# Redesigning a minibinder against an HTH HARE-type domain protein

The target was an HTH HARE-type domain-containing protein from Rhizobiaceae.

Target sequence: MQQSTNRPQATPAHAALVSIDRQVATLEKRREEMRAEMARLEAETRQVDVDLKHLRDAKRSLSLLGANPDDRPNHLDELPDVPEDFAKRRIQRPDAQAWQVRQQAYRILKDQGHPLSRIEIYDRLKALGVEIDHPTPAKRLGRILTDAKEEFVYRDNGYWIAGEPITVPAERPKRFRTRRKPKEI

Starting binder: MSPAERERLRQIRWTKFQIRLVRFAMRSFRMMLAVPGRSPEMKRFLEMMLRMNQGMLDALQERLRRLEAQ

Computed backbone of the complex, before any changes:
Amino acid sequence: MQQSTNRPQATPAHAALVSIDRQVATLEKRREEMRAEMARLEAETRQVDVDLKHLRDAKRSLSLLGANPDDRPNHLDELPDVPEDFAKRRIQRPDAQAWQVRQQAYRILKDQGHPLSRIEIYDRLKALGVEIDHPTPAKRLGRILTDAKEEFVYRDNGYWIAGEPITVPAERPKRFRTRRKPKEI
Amino acid sequence: MSPAERERLRQIRWTKFQIRLVRFAMRSFRMMLAVPGRSPEMKRFLEMMLRMNQGMLDALQERLRRLEAQ
């Protein structure tokens, strides 16, 4: 008559199945432990990424100081001042890049007196030594200015200062270039 | 306005801008320092950066005071 499965020591197949169940449980426990360790490492990696962002932001800010006036980007001290209340609501939590770009973009536009395209503003930022740490810096600049709707508006095929009058009509919006220096001899 | 006065005002604007840059960097270091469980090496680095930046800030603020007094 029978019965293997009703008796704990009955058959080699039953003993093998019990042994398999023990190994399954062991491997499941190991898998759970490995997943917990991966989650911990992922959290640590996220903190490292935040730290890197802070260090890069600080480095960018300090790099604009210049070691002395002769080494600073030319023309920064000749541009109009930013009003003290400019973007005040955002100053407490600025991305250093976005904060610096908004400050200098205001000064560039104010000095120019009319709207400038994203590319025209970017070229002037480069000439002033303002770096945008991004694979596509001009695209990043456009995002920064477009997101800053309290400070800038898009009009006349370019960005302008919100709430301020245009003081110089743009002559040829598609041909804005530096045309004074150097002059051919 | 005299050329000397125009230059003084330019220096004031530049010094104020530099003060803002140093303060922004210091905020970044303080935010990092506030994270619990920092290694001793990281804490020493951040504290050093804050001390160096405070020294720069103090010098810039003294320069600004002198420029504004004249």
């Amino acid at each position: 008559m029978q019965q293997s499965t009703n008796r704990p020591q009955a058959t080699p197949a039953h003993a093998a199945l019990v042994s398999i169940d023990r190994q399954v449980a062991t491997l499941e426990k190991r898998r759970e432990e490995m997943r917990a360790e991966m989650a911990r490492l992922e959290a640590e990696t996220r903190q490292v990424d935040v730290d890197l962002k802070h260090l890069r932001d600080a480095k960018r800010s300090l790099s604009l100081l210049g070691a002395n006036p002769d080494d600073r980007p030319n023309h920064l001290d000749e541009l109009p001042d930013v009003p003290e209340d400019f973007a005040k609501r955002r100053i407490q939590r600025p991305d250093a890049q976005a904060w610096q770009v908004r400050q200098q973009a205001y000064r560039i536009l104010k000095d120019q007196g009319h709207p400038l395209s994203r590319i025209e503003i970017y070229d002037r930022l480069k000439a002033l030594g303002v770096e945008i740490d991004h694979p596509t810096p001009a695209k990043r600049l456009g995002r920064i200015l477009t997101d800053a709707k309290e400070e800038f508006v898009y009009r006349d095929n370019g960005y302008w200062i919100a709430g301020e009058p245009i003081t110089v009509p743009a002559e040829r919006p598609k041909r804005f270039r530096t045309r004074r220096k150097p002059k051919e001899i | 306005m005299s050329p000397a006065e125009r230059e003084r005002l330019r220096q004031i604007r530049w010094t104020k801008f530099q003060i803002r840059l140093v303060r922004f960097a210091m905020r970044s270091f303080r935010m990092m320092l506030a994270v619990p469980g920092r290694s001793p090496e990281m804490k020493r680095f951040l504290e050093m950066m804050l001390r160096m930046n405070q020294g720069m800030l103090d010098a810039l603020q003294e320069r600004l005071r002198r420029l504004e007094a004249q």

Every structure here, and every verdict on whether a change helped, hurt or preserved binding, was computed rather than measured.

## Helix 1 and the target helix around His54

We began with W14Q, S28H and E68Y, and the prediction was that the binder may well grip the target more avidly. On binder helix 1, Ser28 had simply rested against the target's His54. Histidine, longer and able to donate or accept a hydrogen bond, bonded to that residue and also reached Asp57 and Ala58. Binder position 14 gave up its packing on the target's Arg72 and Leu76, position 68 made no steady contact either way, and the pose shifted. His28 was a plausible contributor, though not an isolated one. This design became the template, the running best on which further replacements were made.

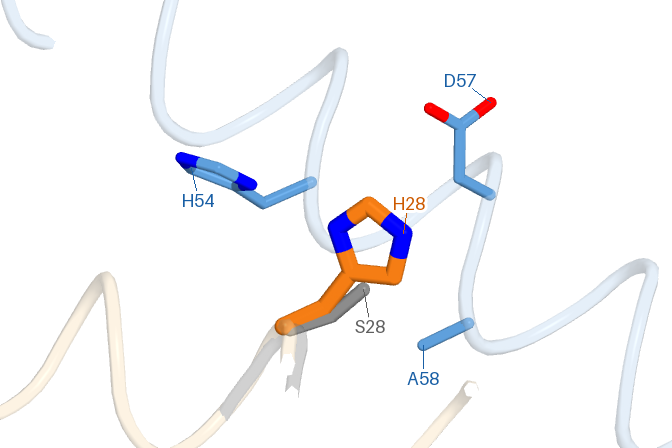
S28H beside the target's His54, Asp57 and Ala58, with the old side chain gray, the new one orange and target residues blue. Here and below, any dashes link polar atoms that lie close in one sampled model; the text follows the consensus of the predictions, so the two can differ.

Under the next variant, F29Y, M32F and A34W, interaction with the target was predicted to be disfavoured. The binder's Tyr29 and Phe32 kept their predecessors' partners, the target's Asp51, His54, Leu55 and Ala58, while Trp34 found none. But the pose moved, parting binder His28 from Ala58 and binder Phe45 from Leu55. Perhaps the added bulk fitted poorly against this helix.

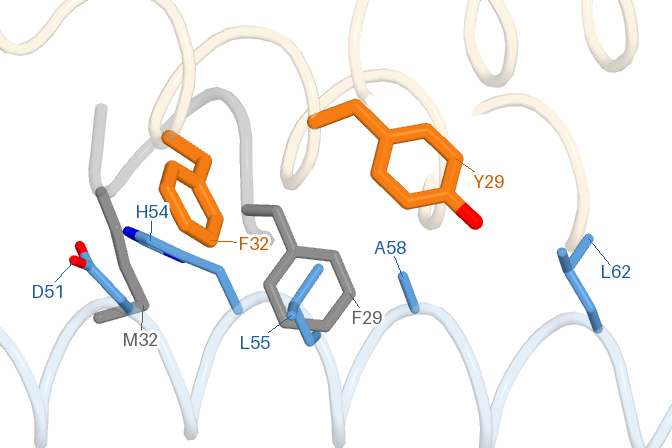
M32F and F29Y with the target's Asp51, His54, Leu55, Ala58 and Leu62.

Our model estimated that R23K, M31L and A34L left binding about the same. Binder position 23 lost a salt bridge to the target's Asp81, while Leu31 kept the packing on target His54 but not on Trp99. Position 34 had hardly touched the target anyway. These contacts seemed dispensable in this pose, and we kept the template.

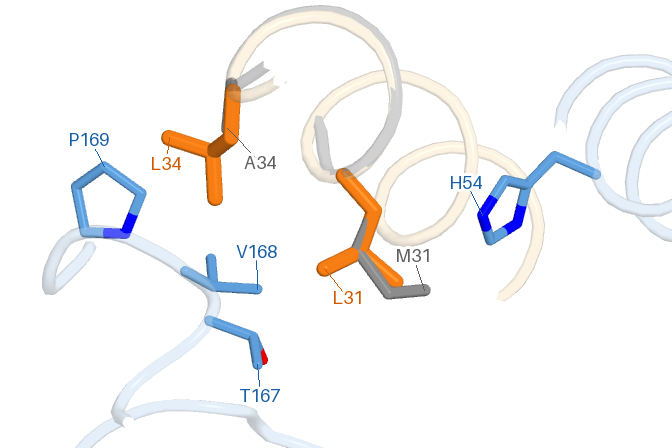
M31L and A34L with the target's His54, Thr167, Val168 and Pro169.

With R20Y, A25L and F29M, the binder was expected to bind far less avidly, and no reliable pose emerged. In the template, binder Arg20 had lain against the target's Asp77 and Glu78, Ala25 against Ala58 and Leu62, and Phe29 against Leu55 and Ala58. An alanine packed between helices often has no room to grow, so leucine was a suspect, although the other two replacements could also have been responsible.

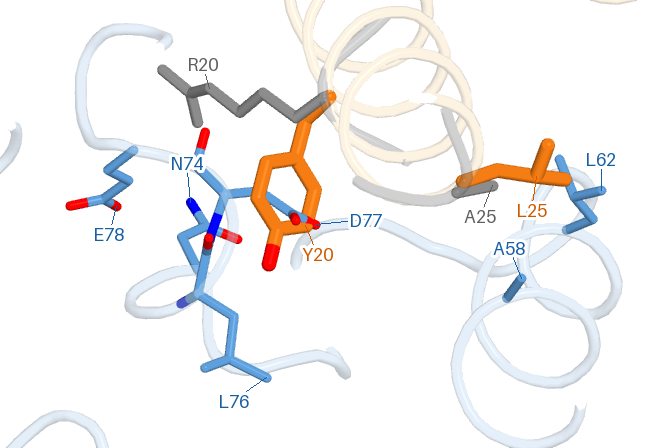
R20Y and A25L laid onto the earlier pose, near the target's Ala58, Leu62, Asp77 and Glu78.

## The target's acidic side chains

Under F24R alone, the predicted interaction was essentially unaffected. The binder's Phe24 had packed on the target's Asp57 and Ser61. In a shifted pose, arginine kept Ser61, touched Asp77 and formed a salt bridge with Glu78. A positive charge suited these acidic neighbours, but may only have made up for the lost aromatic packing. The template stayed.

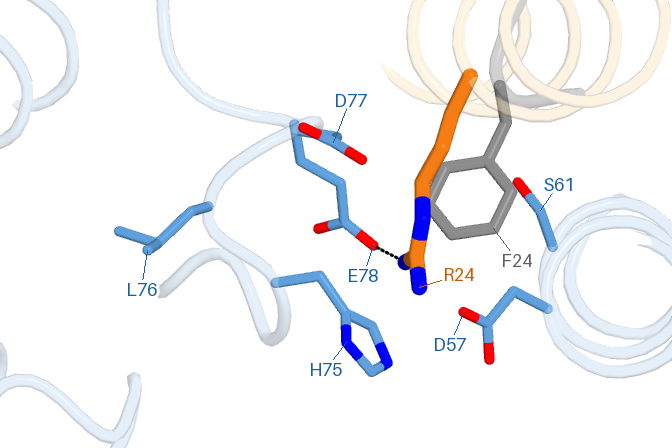
F24R with the target's Asp57, Ser61, Asp77 and Glu78.

Our model estimated that V35R, also alone, made no real difference to binding. Valine, in the loop after binder helix 1, had only grazed the target's Gln47. Arginine hydrogen-bonded to it and formed a salt bridge with Asp51. Exposed charge pairs often gain little over their contacts with water, which might explain why the template was not displaced.

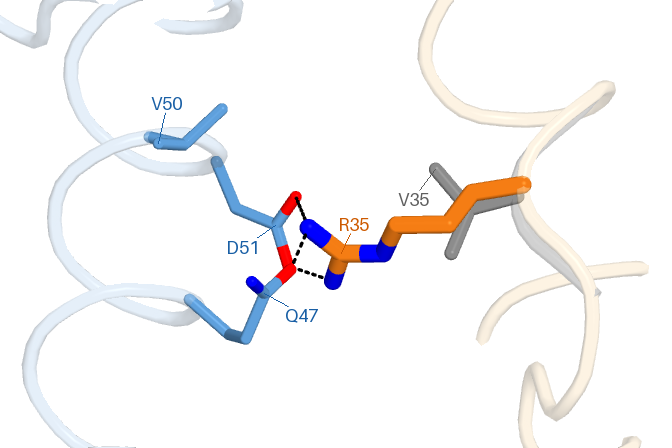
V35R with the target's Gln47, Val50 and Asp51.

With R6E, F24R and V35R together, the model suggested that the binder may well bind more avidly. Binder Arg35 again engaged the target's Gln47 and Asp51. The pose shifted, and binder Arg24 now packed on target Glu78 and paired with Asp111, while binder Arg27 reached Pro80. Position 6 had no steady contact before or after. Since neither arginine had helped alone, the gain could have come from their combination, from R6E, or from all three. This became the template.

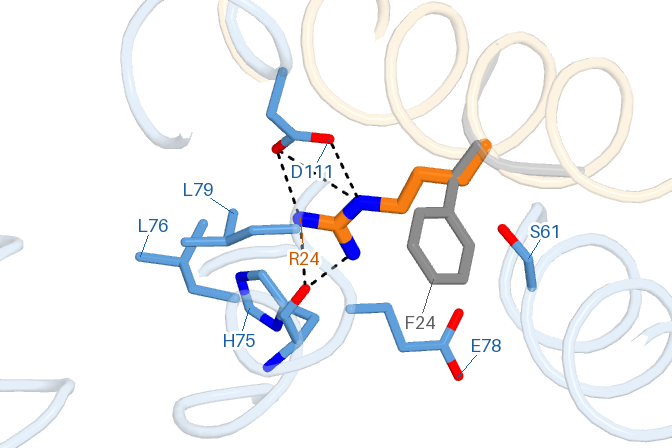
F24R with the target's Ser61, Glu78, Leu79 and Asp111.

Under V22I, H28S and Y68E, the computed interaction was disfavoured. The binder's Ile22 packed on target Leu65 as valine had, and the other two replacements restored starting residues. Ser28 still touched the target's His54 but lost the hydrogen bond, along with Asp57 and Ala58. Glu68 abandoned target Ala170 and Glu171, on which the tyrosine had by now settled, and the pose moved. This supported keeping His28 and Tyr68 without separating their contributions.

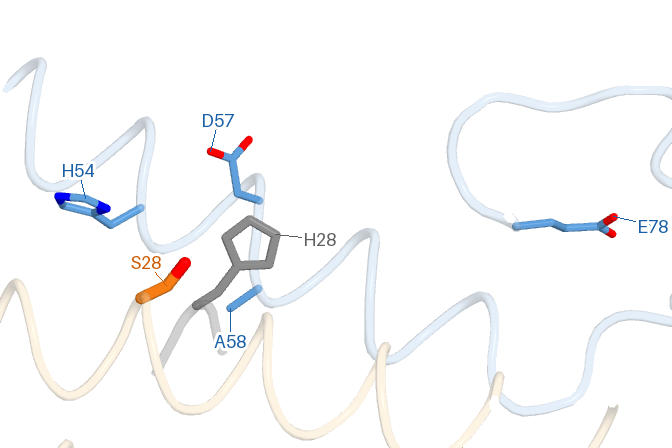
H28S with the target's His54, Asp57, Ala58 and Glu78.

## Around the target's Leu65 and Pro69

Our model estimated that F17L, R20K and L21Q greatly diminished binding. The binder's Phe17 had covered the target's Ala67, Pro69 and His75, whereas leucine reached only Pro69. Binder Gln21 lost the packing on target Leu65 and the backbone hydrogen bond to Ser61. In the shifted pose, neither Lys20 nor Arg24 of the binder paired with target Asp111. Putting a polar amide against a leucine-rich patch probably hurt, but it was one loss among several.

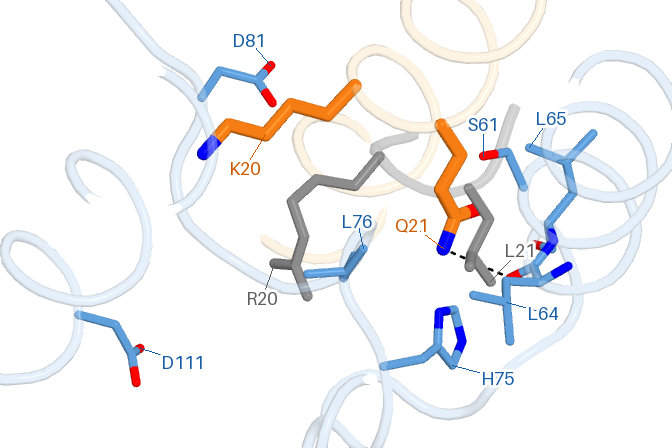
L21Q and R20K with the target's Ser61, Leu64, Leu65 and Asp111.

With F17E, N53D and R65V, the binder was predicted to bind less avidly. Binder Glu17 gained a salt bridge to the target's Arg72 and kept Pro69, but lost Ala67 and His75. On binder helix 2, Val65 no longer reached target Pro169, and position 53 still only brushed target Leu62. As in the previous step, removing the ring at 17 shrank its footprint, and the new charge pair apparently could not offset the combined losses.

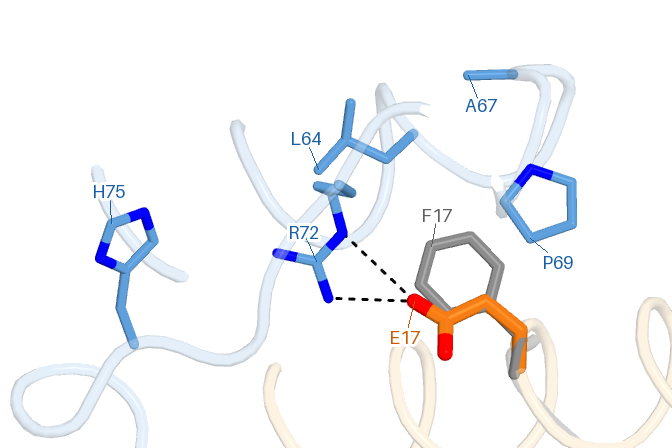
F17E with the target's Ala67, Pro69, Arg72 and His75.

## Contacts near the target's Asp111 and Pro169

Under R8Q, K16A and R23H, the modelled interaction was about unchanged. Binder position 8 lost a salt bridge to the target's Glu171, but also escaped the like charge of Lys174. Binder Lys16 had made only glancing contact with target His114, and alanine made none. Binder His23 kept the arginine's hydrogen bonds to target Thr167 and the Asp111 backbone, dropped the one to Lys110, and packed on Val168. Gains and losses seemed to cancel, and the template stood.

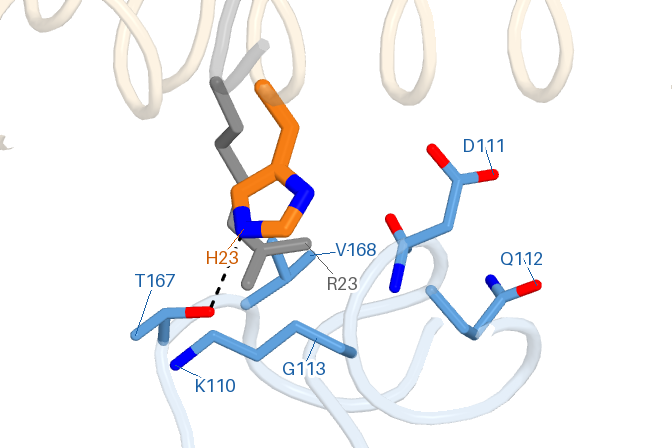
R23H with the target's Lys110, Asp111, Thr167 and Val168.

Our model estimated that R13W diminished binding. The binder's Arg13 had formed a salt bridge with the target's Asp70. Tryptophan instead packed on Pro69, Arg172, Pro173 and Phe176, but the pose shifted, and binder Arg24 lost target Asp111 while binder Phe17 lost Ala67. The large ring seemed to win its new surface at the expense of existing contacts.

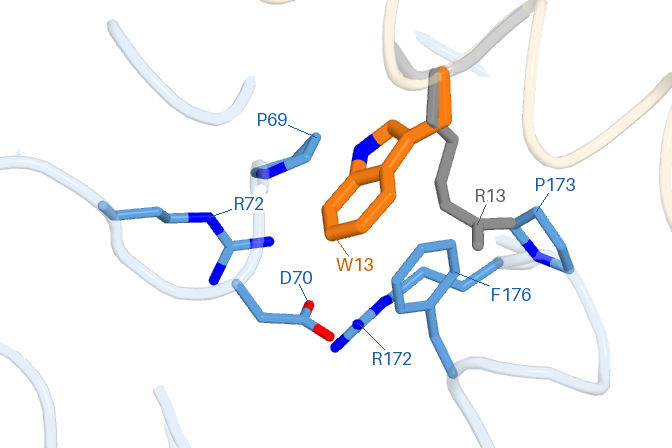
R13W with the target's Pro69, Asp70, Arg172, Pro173 and Phe176.

With Q61L, the binder may well bind more avidly, the prediction indicated. On binder helix 2, glutamine had hydrogen-bonded to the backbone of the target's Thr167 and packed on Pro169, while leucine only skimmed both. These contacts did not explain the gain. Leucine might have steadied the helix, and binder Arg20 no longer sat close to the like-charged target Arg124. We carried Q61L forward in the new template.

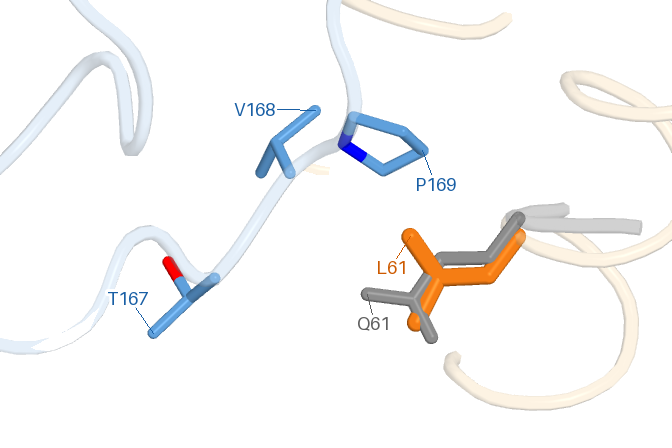
Q61L with the target's Thr167, Val168 and Pro169.

## Along helix 1 and its neighbours

Under R13H, A25Q and R35Q, interaction was predicted to be strongly disfavoured, and the model could not place the binder with confidence. Binder Arg13 had been only loosely touching the target's Pro69 and Asp70, but Arg35 had held Gln47 and Asp51, and Ala25 had nestled against Ala58 and Leu62. Both variants that enlarged position 25 thus lost a dependable pose. That suggested a tight space, though neither tested it alone.

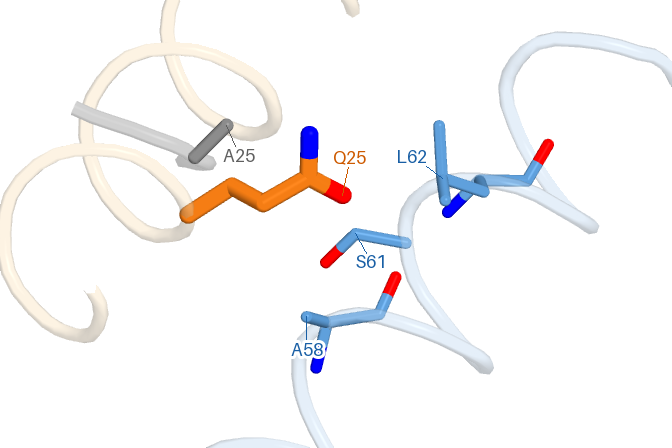
A25Q with the target's Ala58, Ser61 and Leu62.

Our model estimated that K16A, by itself, sharply diminished binding. In this template the binder's Lys16 hydrogen-bonded to the target's His114, which alanine could not do. Binder Arg8 also lost target Glu171, and binder Arg23 lost its bonds to the Lys110 and Asp111 backbone. The same replacement had been tolerated earlier, alongside two others and when the lysine was hardly engaged. Its importance therefore seemed to depend on context.

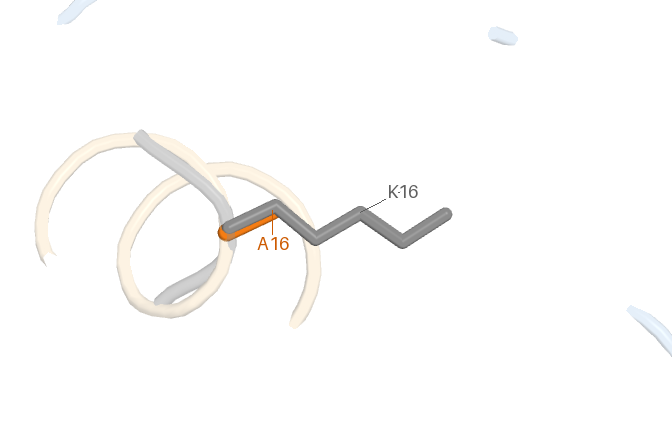
K16A on the binder, with no target residue close enough to be drawn.

With Q14M, R24L and L64R, the binder was expected to bind much less avidly. Binder Arg24 had hydrogen-bonded to the target's Asn74 and bridged Glu78 and Asp111, whereas leucine merely grazed Ser61. Binder Met14 traded a hydrogen bond to the target's Ala67 backbone for packing on Pro69, and binder Arg64 lost the packing on target Pro169. The pose shifted too. Removing a positive charge from between two acids was one likely cost.

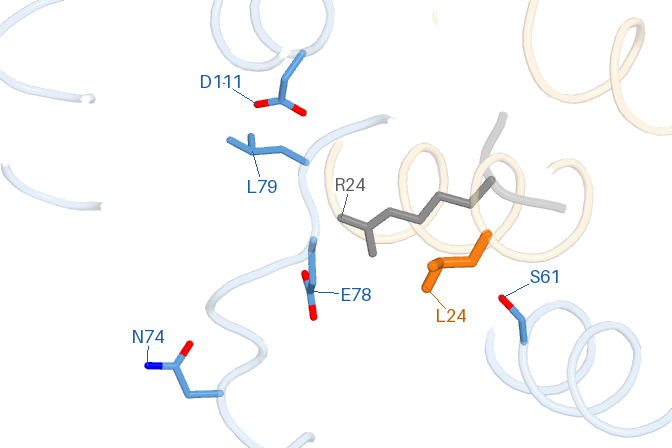
R24L with the target's Ser61, Asn74, Glu78 and Asp111.

Under K16R, F45W and L64V, the computed interaction was heavily disfavoured. Binder Arg16 kept the charge but bonded to the backbone of target Gln112 instead of His114. Binder Val64 fell short of target Pro169, although Trp45 gained packing on target Leu55. As with K16A alone, binder Arg8 lost target Glu171, hinting that position 16 needed the lysine's particular geometry, though the shorter residue at 64 could have shared the blame.

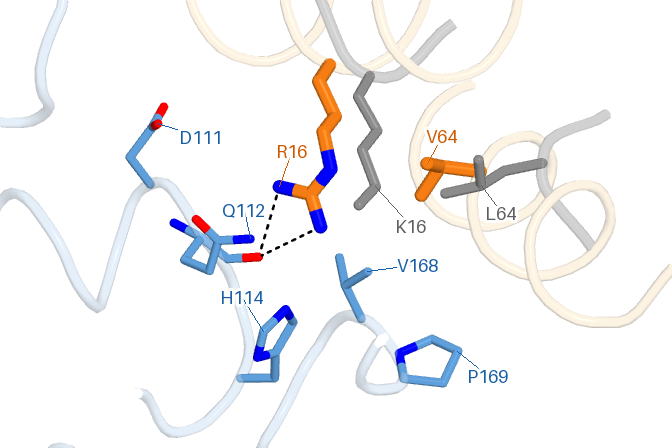
K16R and L64V with the target's Gln112, His114, Val168 and Pro169.

Our model estimated that R27W diminished binding. The binder's Arg27 had hydrogen-bonded to the backbone of the target's Glu78 and packed on Pro80. Tryptophan lay against His54 and Asp81 instead, and binder Arg24 lost its bond to target Asn74. A flexible, positive side chain seemed better suited to this acidic stretch than a rigid ring.

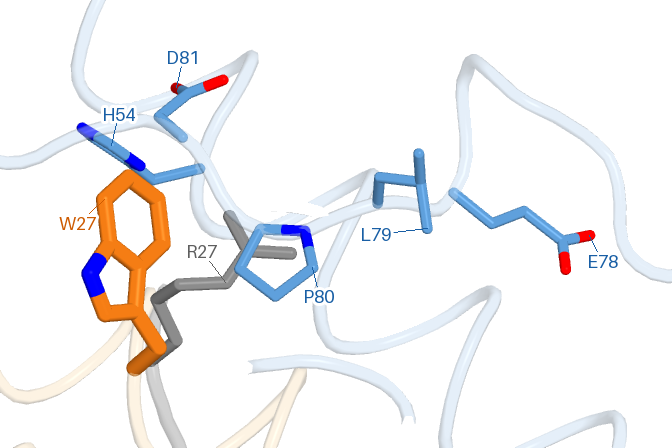
R27W with the target's His54, Glu78, Pro80 and Asp81.

## What this target wants

The best design was the template that emerged from Q61L, which also carried R6E, W14Q, F24R, S28H, V35R and E68Y. It had a confidently modelled interface and was predicted to bind far better than the starting binder.

Final binder: MSPAEEERLRQIRQTKFQIRLVRRAMRHFRMMLARPGRSPEMKRFLEMMLRMNQGMLDALLERLRRLYAQ

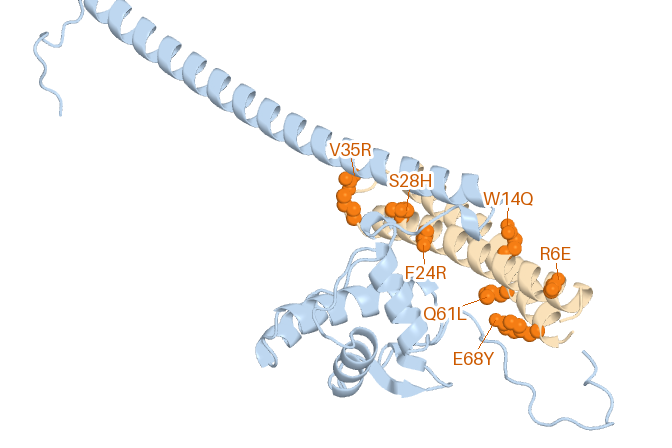
The whole final complex, with the target pale blue, the binder pale orange and the side chains that differ from the start as orange spheres.

The predictions favoured a closely fitted, largely nonpolar face on binder helix 1: an aromatic Phe17 on the target's Ala67 and Pro69, Leu21 on Leu64 and Leu65, a small Ala25 on Ala58 and Leu62, and Phe29 and Met32 on Leu55. Beside these, the binder's His28 offered both packing and a hydrogen bond to target His54. Most of these preferences were inferred from grouped replacements.

Around that face, the predictions favoured long, positive binder side chains: Arg24 between the target's Glu78 and Asp111, Arg27 at the Glu78 backbone, Arg35 near Asp51, and Lys16 at His114. Single replacements supported Lys16 and Arg27 most directly. On binder helix 2, they favoured leucine at 61, with Leu64 and Tyr68 resting on target Pro169.

The changes to avoid, by these predictions, were enlarging binder position 25, putting polar residues at 17 or 21, removing Lys16 once it was engaged, and placing tryptophan at 13 or 27. New contacts did not reliably improve predicted binding, especially when established ones were lost along the way.